# Substitutions in a nanobody against a metallo-beta-lactamase domain protein

The target is a bacterial metallo-beta-lactamase domain-containing protein.

Target sequence: MLRLERWTEPLAESNCYLLGEAGRAVVIDPNDPRGPLERLEALGWTPERILLTHEHCDHMAGLEALRNRWPGVRVAATAACSAGLGDTRLNMTRRMEVYLAFRGKPGVSYPPFVCRPADETYEHAWEYVWRGHRLRAVALPGHTPGSAGIFLDGDTFFSGDYLIPGEEVILRLPGGSETDYRAVTEPILRGLPPGLRICPGHGEPYILTGKE

Starting nanobody, numbered sequentially along the chain: QVQLVESGGGLVQAGGSLRLSCAASGLIFEYYSMAWFRRAPGKEREFVAAISNLLLKTYYADSVKGRFTISRDHAKNTVSLQMNSLRPEDTAVYYCAATLSANIARLRRPEDYDYWGQGTRVTVSA

Predicted complex (target, then binder):
């Protein structure tokens, strides 16, 4: 039976999602070098696939730790996300200390870092059947150039930094684009059918009602 | 420049089959829900079938359910309508349309579609 686990990183309060079945897993946004890895080991789950909603460090900071622990794991991302992993401005590692200081956490050391590119990239859409479960990713540029949404089995949507309850989308960070958001991403998000379970990159999962 | 070009219309006897095709260009095909509408002489456009952009689900008007099949081919950027067991009442100009919405209520409404083809004529003789 498929299990969905959420692990929230305490510094940035970003979410990692773990899909587990029969001792195997898919990881969405490995947000910390220790937390997701330790959780996978405690559950006895071996990750086979990593998916990224976007390139910001608070959603991928554990990427290399998981790759080092499980060298067979395959990473999929948009081409723009994959490129941004290697750029400390686009992945936000260069600015994380300033951001945390503004959030009342001064003095936290956050040395900039990069990650290797994804193993698979896509421009607009990507599909994968994992143990009979359908995963479909759709490129949704705006928040970042590499932003994507990920569907699971037609009933669950991992939105990254879109559709966060009580929060407006942030479009002003490096690489962000209001033009891309307004032209393509926003109409797609507004067209989502009610009843989807939204699993955002920050905050609690919820059921889409059509009133958002 | 977005273009939707329908083909495959023609004259067919009742009980026969036709396959319509719609080639899309100038848009990112994966982002669009695709639909077929039709207009019979003296009538308004009516919904025939749709296939959504996100979940790839299919929807049909009651009058064609079980006889028509909509499909899409992302490699060729085409949407097709296989029409079987045709009746004289199916005589119409058939139009291809595209929208960014996946919501079923919007997929049935012609006013919610952003792009339209020129139409292809289907005539079903008794």
């Amino acid at each position: 039976m498929l299990r969905l686990e959420r692990w929230t990183e305490p510094l940035a309060e970003s979410n990692c999602y773990l899909l587990g079945e029969a001792g195997r897993a898919v990881v969405i946004d490995p947000n910390d070098p220790r937390g997701p890895l330790e959780r996978l080991e405690a559950l006895g789950w071996t990750p086979e696939r990593i998916l990224l909603t976007h390139e910001h460090c608070d959603h991928m900071a554990g990427l290399e730790a998981l790759r080092n622990r499980w060298p067979g794991v395959r990473v999929a991302a948009t081409a723009a996300c994959s490129a941004g992993l290697g750029d400390t401005r686009l992945n936000m590692t260069r600015r994380m200390e300033v951001y945390l200081a503004f959030r009342g956490k001064p003095g936290v050391s956050y040395p900039p870092f990069v990650c290797r590119p994804a193993d698979e990239t896509y421009e607009h859409a990507w599909e994968y059947v994992w143990r009979g479960h359908r995963l479909r990713a759709v490129a949704l540029p705006g928040h970042t150039p590499g932003s994507a949404g990920i569907f699971l089995d037609g009933d669950t949507f991992f939105s990254g930094d879109y559709l966060i309850p009580g929060e407006e989308v942030i479009l002003r960070l490096p690489g962000g684009s209001e033009t891309d958001y307004r032209a393509v991403t926003e109409p797609i998000l507004r067209g989502l059918p009610p009843g989807l379970r939204i699993c955002p990159g920050h905050g609690e999962p919820y059921i889409l009602t059509g009133k958002e | 420049q977005v273009q939707l070009v329908e083909s495959g219309g023609g004259l067919v006897q009742a009980g026969g089959s036709l396959r319509l095709s719609c080639a899309a260009s100038g848009l990112i095909f994966e982002y669009y829900s695709m639909a077929w509408f039709r207009r019979a002489p003296g009538k308004e456009r009516e919904f025939v079938a749709a296939i959504s952009n996100l979940l790839l689900k299919t929807y049909y008007a009651d009058s064609v359910k079980g006889r028509f099949t909509i499909s899409r081919d992302h490699a060729k950027n085409t949407v097709s309508l296989q029409m079987n067991s045709l009746r004289p009442e199916d005589t119409a100009v058939y139009y291809c349309a595209a929208t960014l919405s996946a919501n079923i209520a919007r997929l049935r409404r012609p006013e919610d579609y952003d792009y339209w083809g020129q139409g292809t004529r289907v005539t079903v003789s008794a």

All structures and outcomes here are computed rather than measured, with effects on binding inferred from models of the complex and how their interfaces score.

## 1. I28Y

What happens when tyrosine replaces I28 in the binder's CDR1 loop?

Result: I28Y is predicted to be very harmful. I28 rests against the target's H124, whereas the tyrosine variant cannot be placed reliably on the target. The ring may be too bulky for this spot. The starting design remains the parent, the design on which the next variant is built.

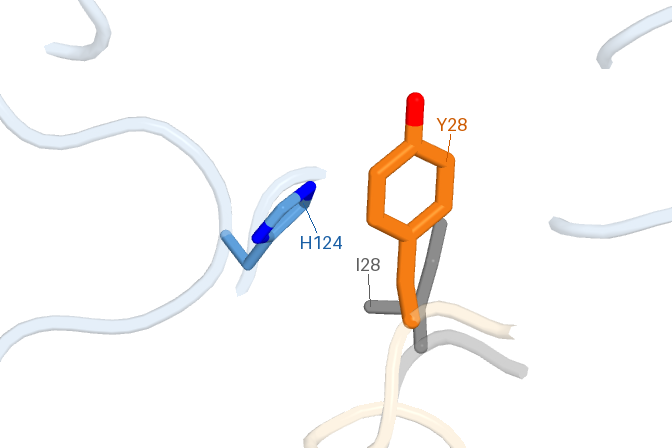
I28Y beside target H124, with the old side chain in gray, the new one in orange and the target in blue. Here and below, any dashes link polar atoms that lie close in one sampled model; the text goes by what most predictions agree on, which may be fewer bonds.

## 2. E30Y/Y31L/L55F

How does the binder respond to E30Y/Y31L in CDR1 together with L55F in CDR2?

Result: The variant is inferior by the score and is dropped. In the parent, E30 lies against target H124 and A125, and L55 against target F151 and G154. Y31 touches target V138, V184 and I188 and hydrogen bonds to the A139 backbone. The variant has no dependable binding mode, and the three effects cannot be separated.

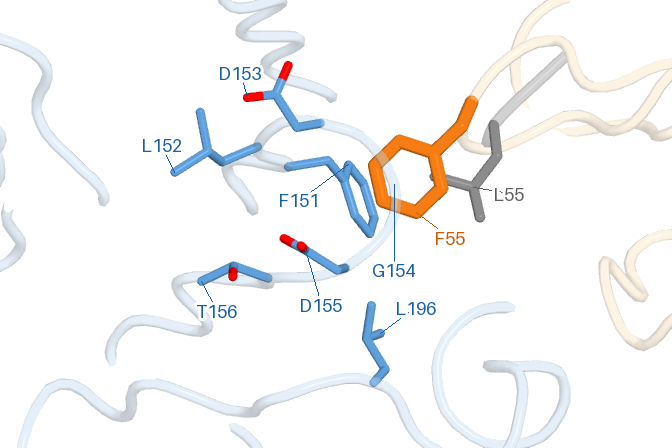
The L55F substitution with target F151, G154 and L196.

## 3. E30S/Y31F/A102L

What follows from combining E30S/Y31F with A102L in CDR3?

Result: This set is predicted to weaken binding greatly, so the parent stays. No reliable placement is found. Phenylalanine keeps the ring of Y31 but lacks the hydroxyl that presumably bonds to target A139. That loss may matter, but so may shortening E30 or enlarging A102, whose backbone bonds to that of target G191.

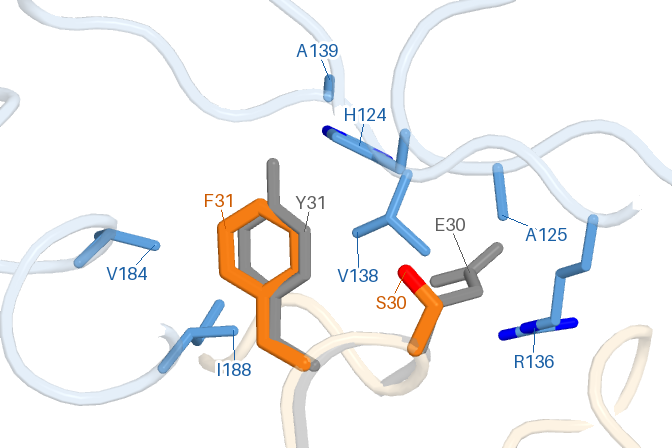
Y31F and E30S laid onto the parent's pose, near target H124, A125, V138 and A139.

## 4. L54K/L55Y/L100N

Can lysine, tyrosine and asparagine stand in for the binder's leucines at 54, 55 and 100?

Result: By the score, the variant is far inferior and is set aside. L54 sits among target F151, I188 and L192, L55 also meets F151, and L100 leans on target P187. The new complex is too uncertain to read. Putting charged or polar groups against these nonpolar residues is a plausible cost, though no single substitution can be blamed.

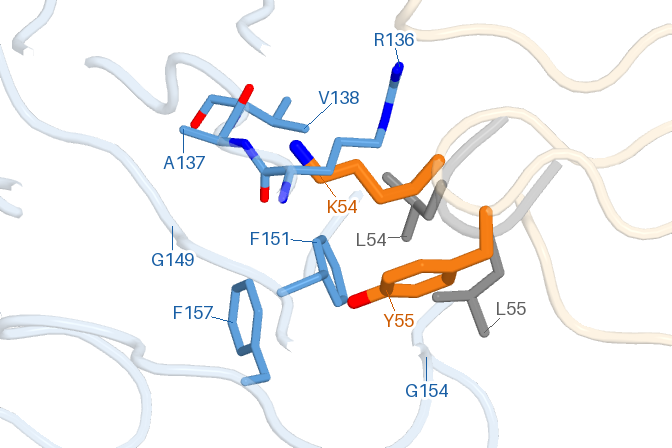
L54K and L55Y laid onto the parent's pose, with target R136, V138, F151 and G154.

## 5. L54G

What does removing the side chain at binder position 54 do?

Result: L54G is predicted to be harmful and is not kept. Besides its nonpolar contacts, L54 hydrogen bonds through its backbone to target R136. Glycine could in principle keep that bond, yet the variant finds no trustworthy pose. Lost hydrophobic contact and a more flexible loop are both possible reasons.

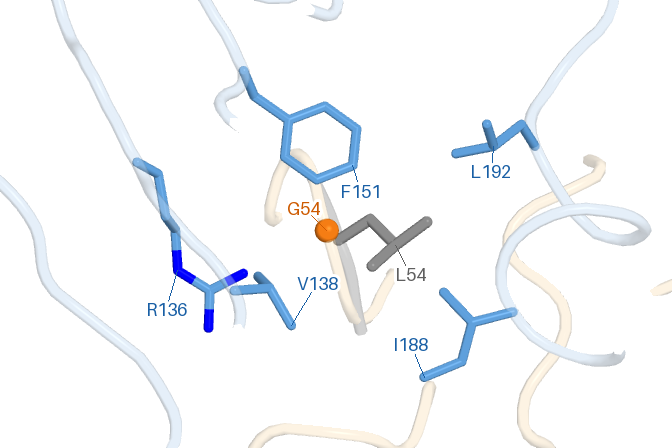
L54G among target R136, F151, I188 and L192.

## 6. I28T

How does threonine compare with isoleucine at binder position 28?

Result: I28T is predicted to be harmless but offers no clear gain, so the parent keeps I28. Both residues touch target H124. Threonine is smaller and more polar but shares isoleucine's branched shape, which seems sufficient here and may fit where tyrosine does not.

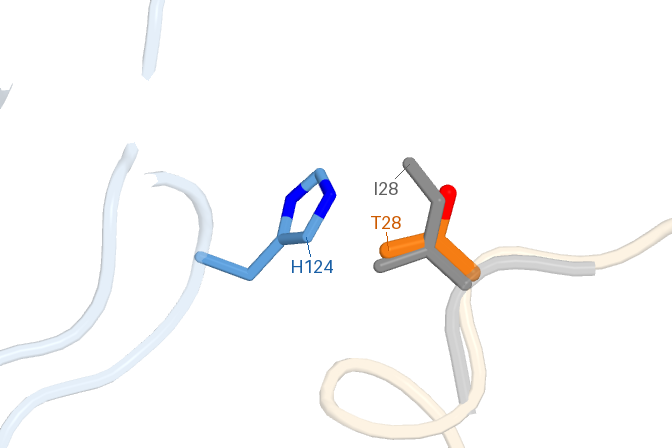
I28T next to target H124.

## 7. L55F

What does L55F do on its own?

Result: L55F is predicted to strengthen binding greatly, and this variant becomes the parent. F55 keeps leucine's contacts with target F151 and G154 and also reaches L196. The larger, flat ring probably fills this hydrophobic patch more completely.

Elsewhere, binder Y31 settles against target A139, binder S101 bonds to the backbone of target G191, and binder N103 meets target P193. The loss in variant 2 therefore probably comes from its CDR1 substitutions.

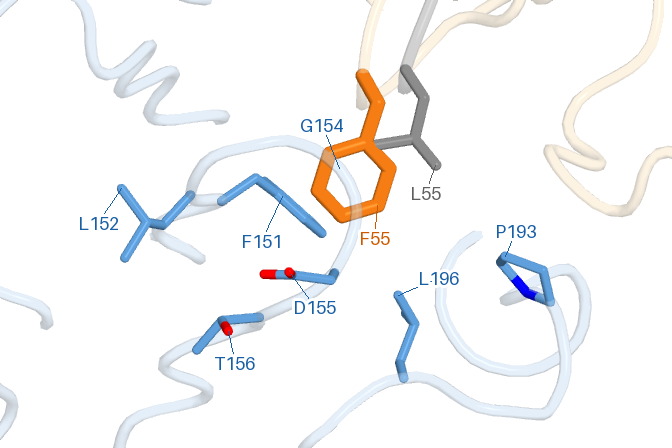
L55F with target F151, G154, P193 and L196.

## 8. Y31L

Can leucine do the work of the binder's Y31?

Result: Y31L is far inferior by the score, and tyrosine stays. Y31 lies against target V138, A139, V184 and I188 while bonding to the A139 backbone. With leucine, no convincing complex emerges. Leucine is hydrophobic too, so the position appears to need tyrosine's reach, its hydroxyl or both.

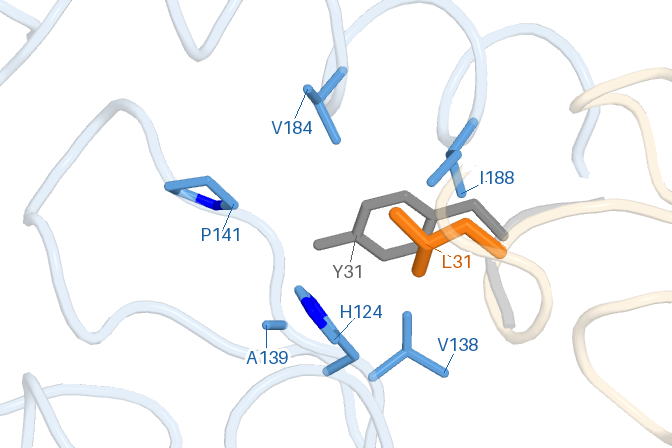
Y31L with target V138, A139, V184 and I188.

## 9. E30Y/Y31L/L100V

What if E30Y and L100V accompany Y31L?

Result: The combination is predicted to be very harmful and is discarded. In the parent, E30 touches target H124 and A125 and bonds through its backbone to R136, while L100 covers target P187 and I188. The variant's position is unresolved. Y31L alone could account for the loss, so little can be concluded about the other two.

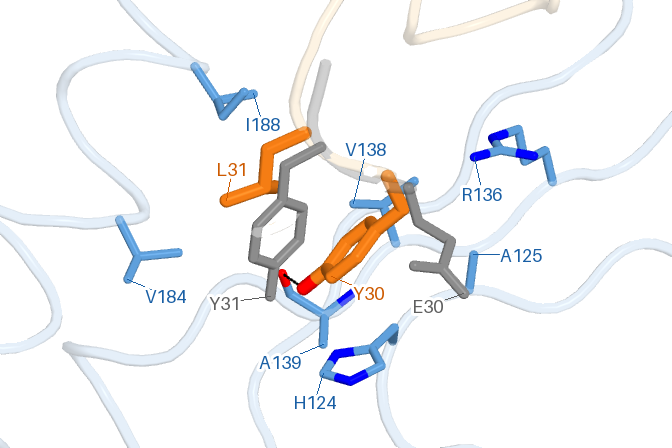
Y31L and E30Y near target H124, A125, R136 and A139.

## 10. I28L/L54Y/F55M

How does the design fare with leucine at 28, tyrosine at 54 and methionine at 55?

Result: Much weaker binding is predicted, and the parent is unchanged. Its L54 contacts target V138, F151 and I188, and its I28 contacts H124, but the variant gives no reliable pose for comparison. Tyrosine may crowd position 54, and methionine gives up the ring that reaches target L196, although neither effect is isolated.

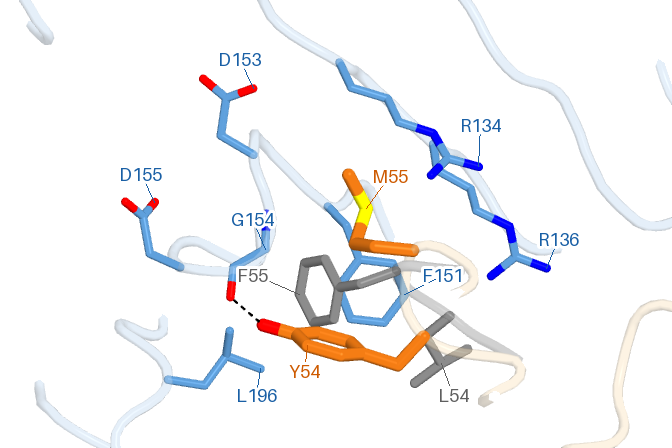
L54Y and F55M with target R136, F151, G154 and L196.

## 11. F55V

What is the effect of valine at binder position 55?

Result: F55V is predicted to weaken binding sharply, so F55 is retained. Valine still touches target F151 and G154 but falls short of L196. The bond from binder S101 to target G191 and the contact of binder N103 with target P193 also disappear. This undoes most of the gains of variant 7 and suggests that reach matters here.

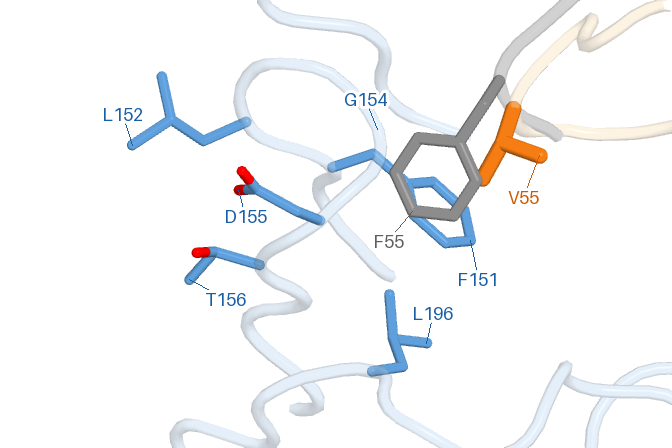
F55V beside target F151, G154 and L196.

## 12. L54I/F55L/L56E

What happens when three consecutive CDR2 residues change, as in L54I/F55L/L56E?

Result: This variant is inferior by the score and is not carried forward. I54 keeps the backbone bond to target R136 but loses I188, and L55 loses target L196. Where L56 lies against target R136, E56 only grazes R134 and R136, despite their opposite charge. Binder N53 also loses its bond to R136, and S101 and N103 lose their contacts with target G191 and P193, respectively. Reverting F55 probably contributes.

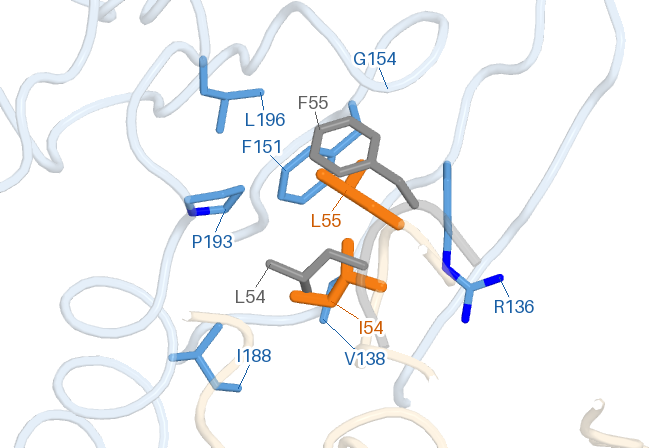
F55L and L54I with target R136, F151, I188 and L196.

## 13. K57S

Does it matter whether CDR2 position 57 holds lysine or serine?

Result: K57S leaves predicted binding about the same, and the parent keeps K57. The lysine only brushes target G154, and serine makes no consistent contact, so there is probably little to lose. New contacts from binder F55 to target L152 and from binder L56 to target E127 bring no clear advantage.

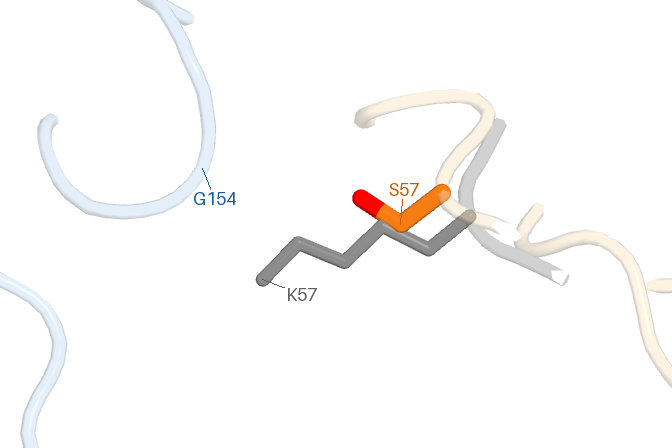
K57S near target G154.

## 14. L100R

What does arginine do in place of L100 in CDR3?

Result: L100R is predicted to be helpful and joins L55F in the parent. Leucine touches target P187 and I188. Arginine keeps P187 and adds a hydrogen bond to the backbone of target A183. Its long stem likely supplies nonpolar contact while its tip reaches a backbone oxygen. Binder K57 also gains contact with target G154, although L54 loses target V138 and S101 loses its bond to target G191.

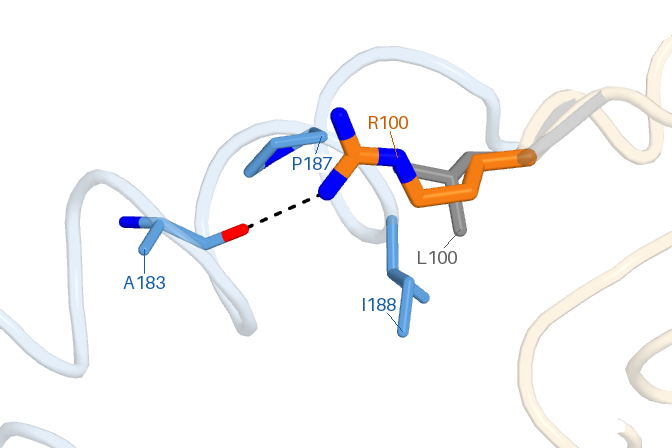
L100R with target A183, P187 and I188.

## 15. E30A/L54V/I104L

How does E30A/L54V/I104L, with one substitution in each CDR, compare with the parent?

Result: It is superior by the score and becomes the new parent. A30 gives up glutamate's contacts with target H124 and A125 and makes a backbone bond to R136, one also seen earlier with E30. V54 keeps its own backbone bond to R136 and its contact with target F151 but loses I188, which binder R100 now touches. Binder N103 loses target P193.

Neither residue at 104 contacts the target consistently. Smaller side chains may let the loops settle better, but the contacts do not clearly explain the gain or assign it to one substitution.

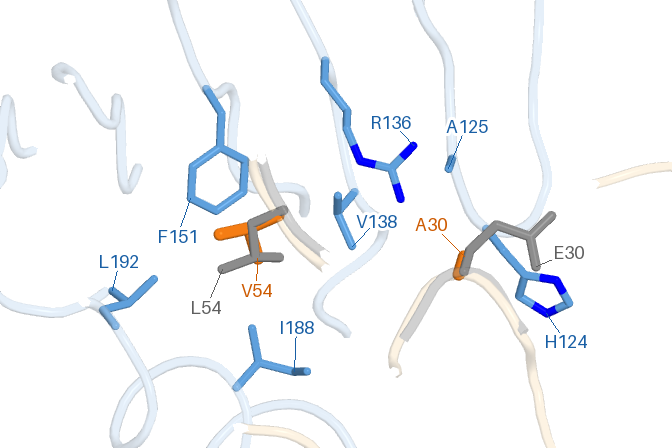
L54V and E30A with target H124, A125, R136, F151 and I188.

## 16. A30L

What changes when leucine replaces the binder's A30?

Result: A30L is predicted to be very harmful, and alanine stays. Leucine regains contact with target H124 and A125 but loses the backbone bond to R136. Binder Y31 also loses its packing against target A139, as does R100 against target I188. The larger side chain may push the binder slightly out of position.

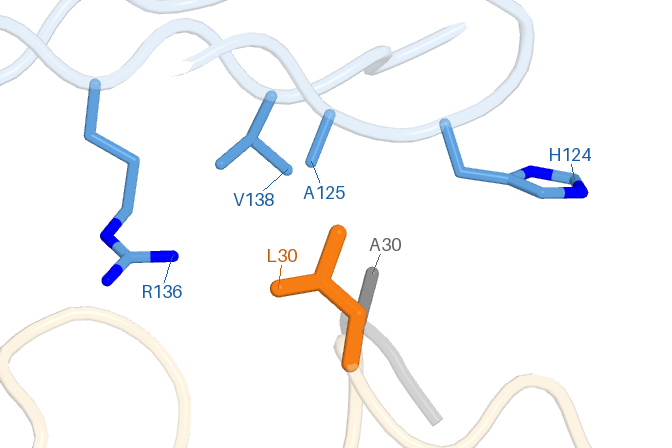
A30L near target H124, A125 and R136.

## 17. A102L

How does the same exchange play out at A102 in CDR3?

Result: A102L is far inferior by the score, so the parent stands. Leucine touches target I188 and G191, but alanine's backbone-to-backbone bond with G191 is gone. Binder R100 loses target P187 and I188, and binder L56 loses target R136. The added bulk seems to displace more useful interactions than it supplies.

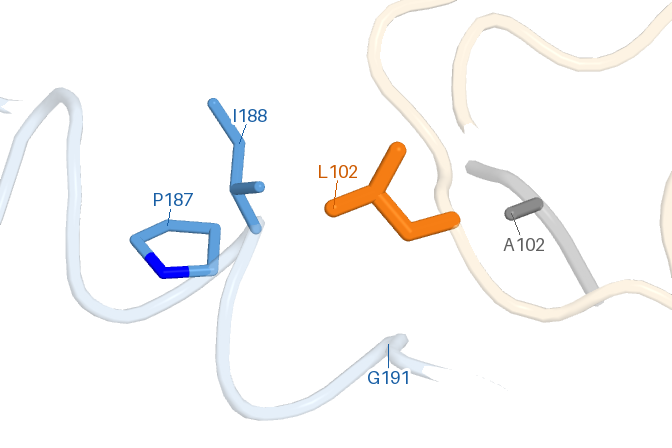
A102L with target P187, I188 and G191, with the parent laid onto the variant's pose.

## The final design and what the target wants

The best design is variant 15, which carries E30A/L54V/L55F/L100R/I104L. It is far superior to the start by the score, and its interface is predicted with confidence.

Final sequence: QVQLVESGGGLVQAGGSLRLSCAASGLIFAYYSMAWFRRAPGKEREFVAAISNVFLKTYYADSVKGRFTISRDHAKNTVSLQMNSLRPEDTAVYYCAATRSANLARLRRPEDYDYWGQGTRVTVSA

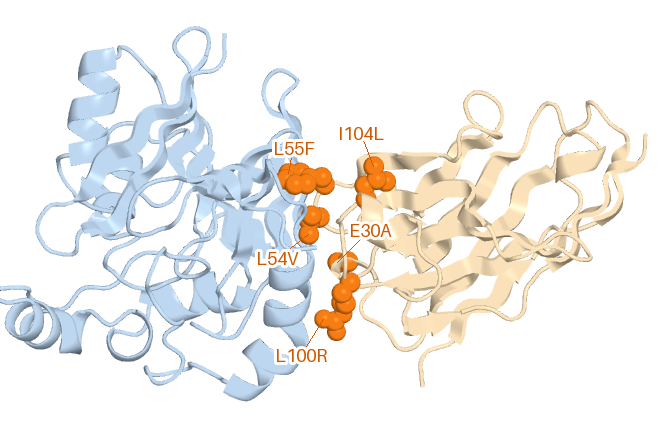
The whole final complex, with the target in pale blue, the binder in pale orange and side chains that differ from the start as orange spheres.

The predictions favor two aromatic anchors on the binder. Tyrosine at 31 covers target V138, V184 and I188 and bonds to the A139 backbone. Phenylalanine at 55 spans target F151, G154 and L196. At 100, they prefer arginine to leucine, probably because it combines contact at target P187 with a bond to the A183 backbone.

They also favor preserving backbone hydrogen bonds, from binder positions 30, 53 and 54 to target R136 and from 102 and 103 to target G191. Alanine suits 30 and 102, and a modest aliphatic residue such as valine or leucine suits 54. Position 28 tolerates threonine, and 57 tolerates serine.

The predictions argue against smaller aliphatic residues at 31 or 55, glycine at 54, tyrosine at 28 and leucine at 30 or 102. Extra hydrophobic bulk appears useful where it reaches an unfilled patch, and costly where it disrupts a backbone hydrogen bond.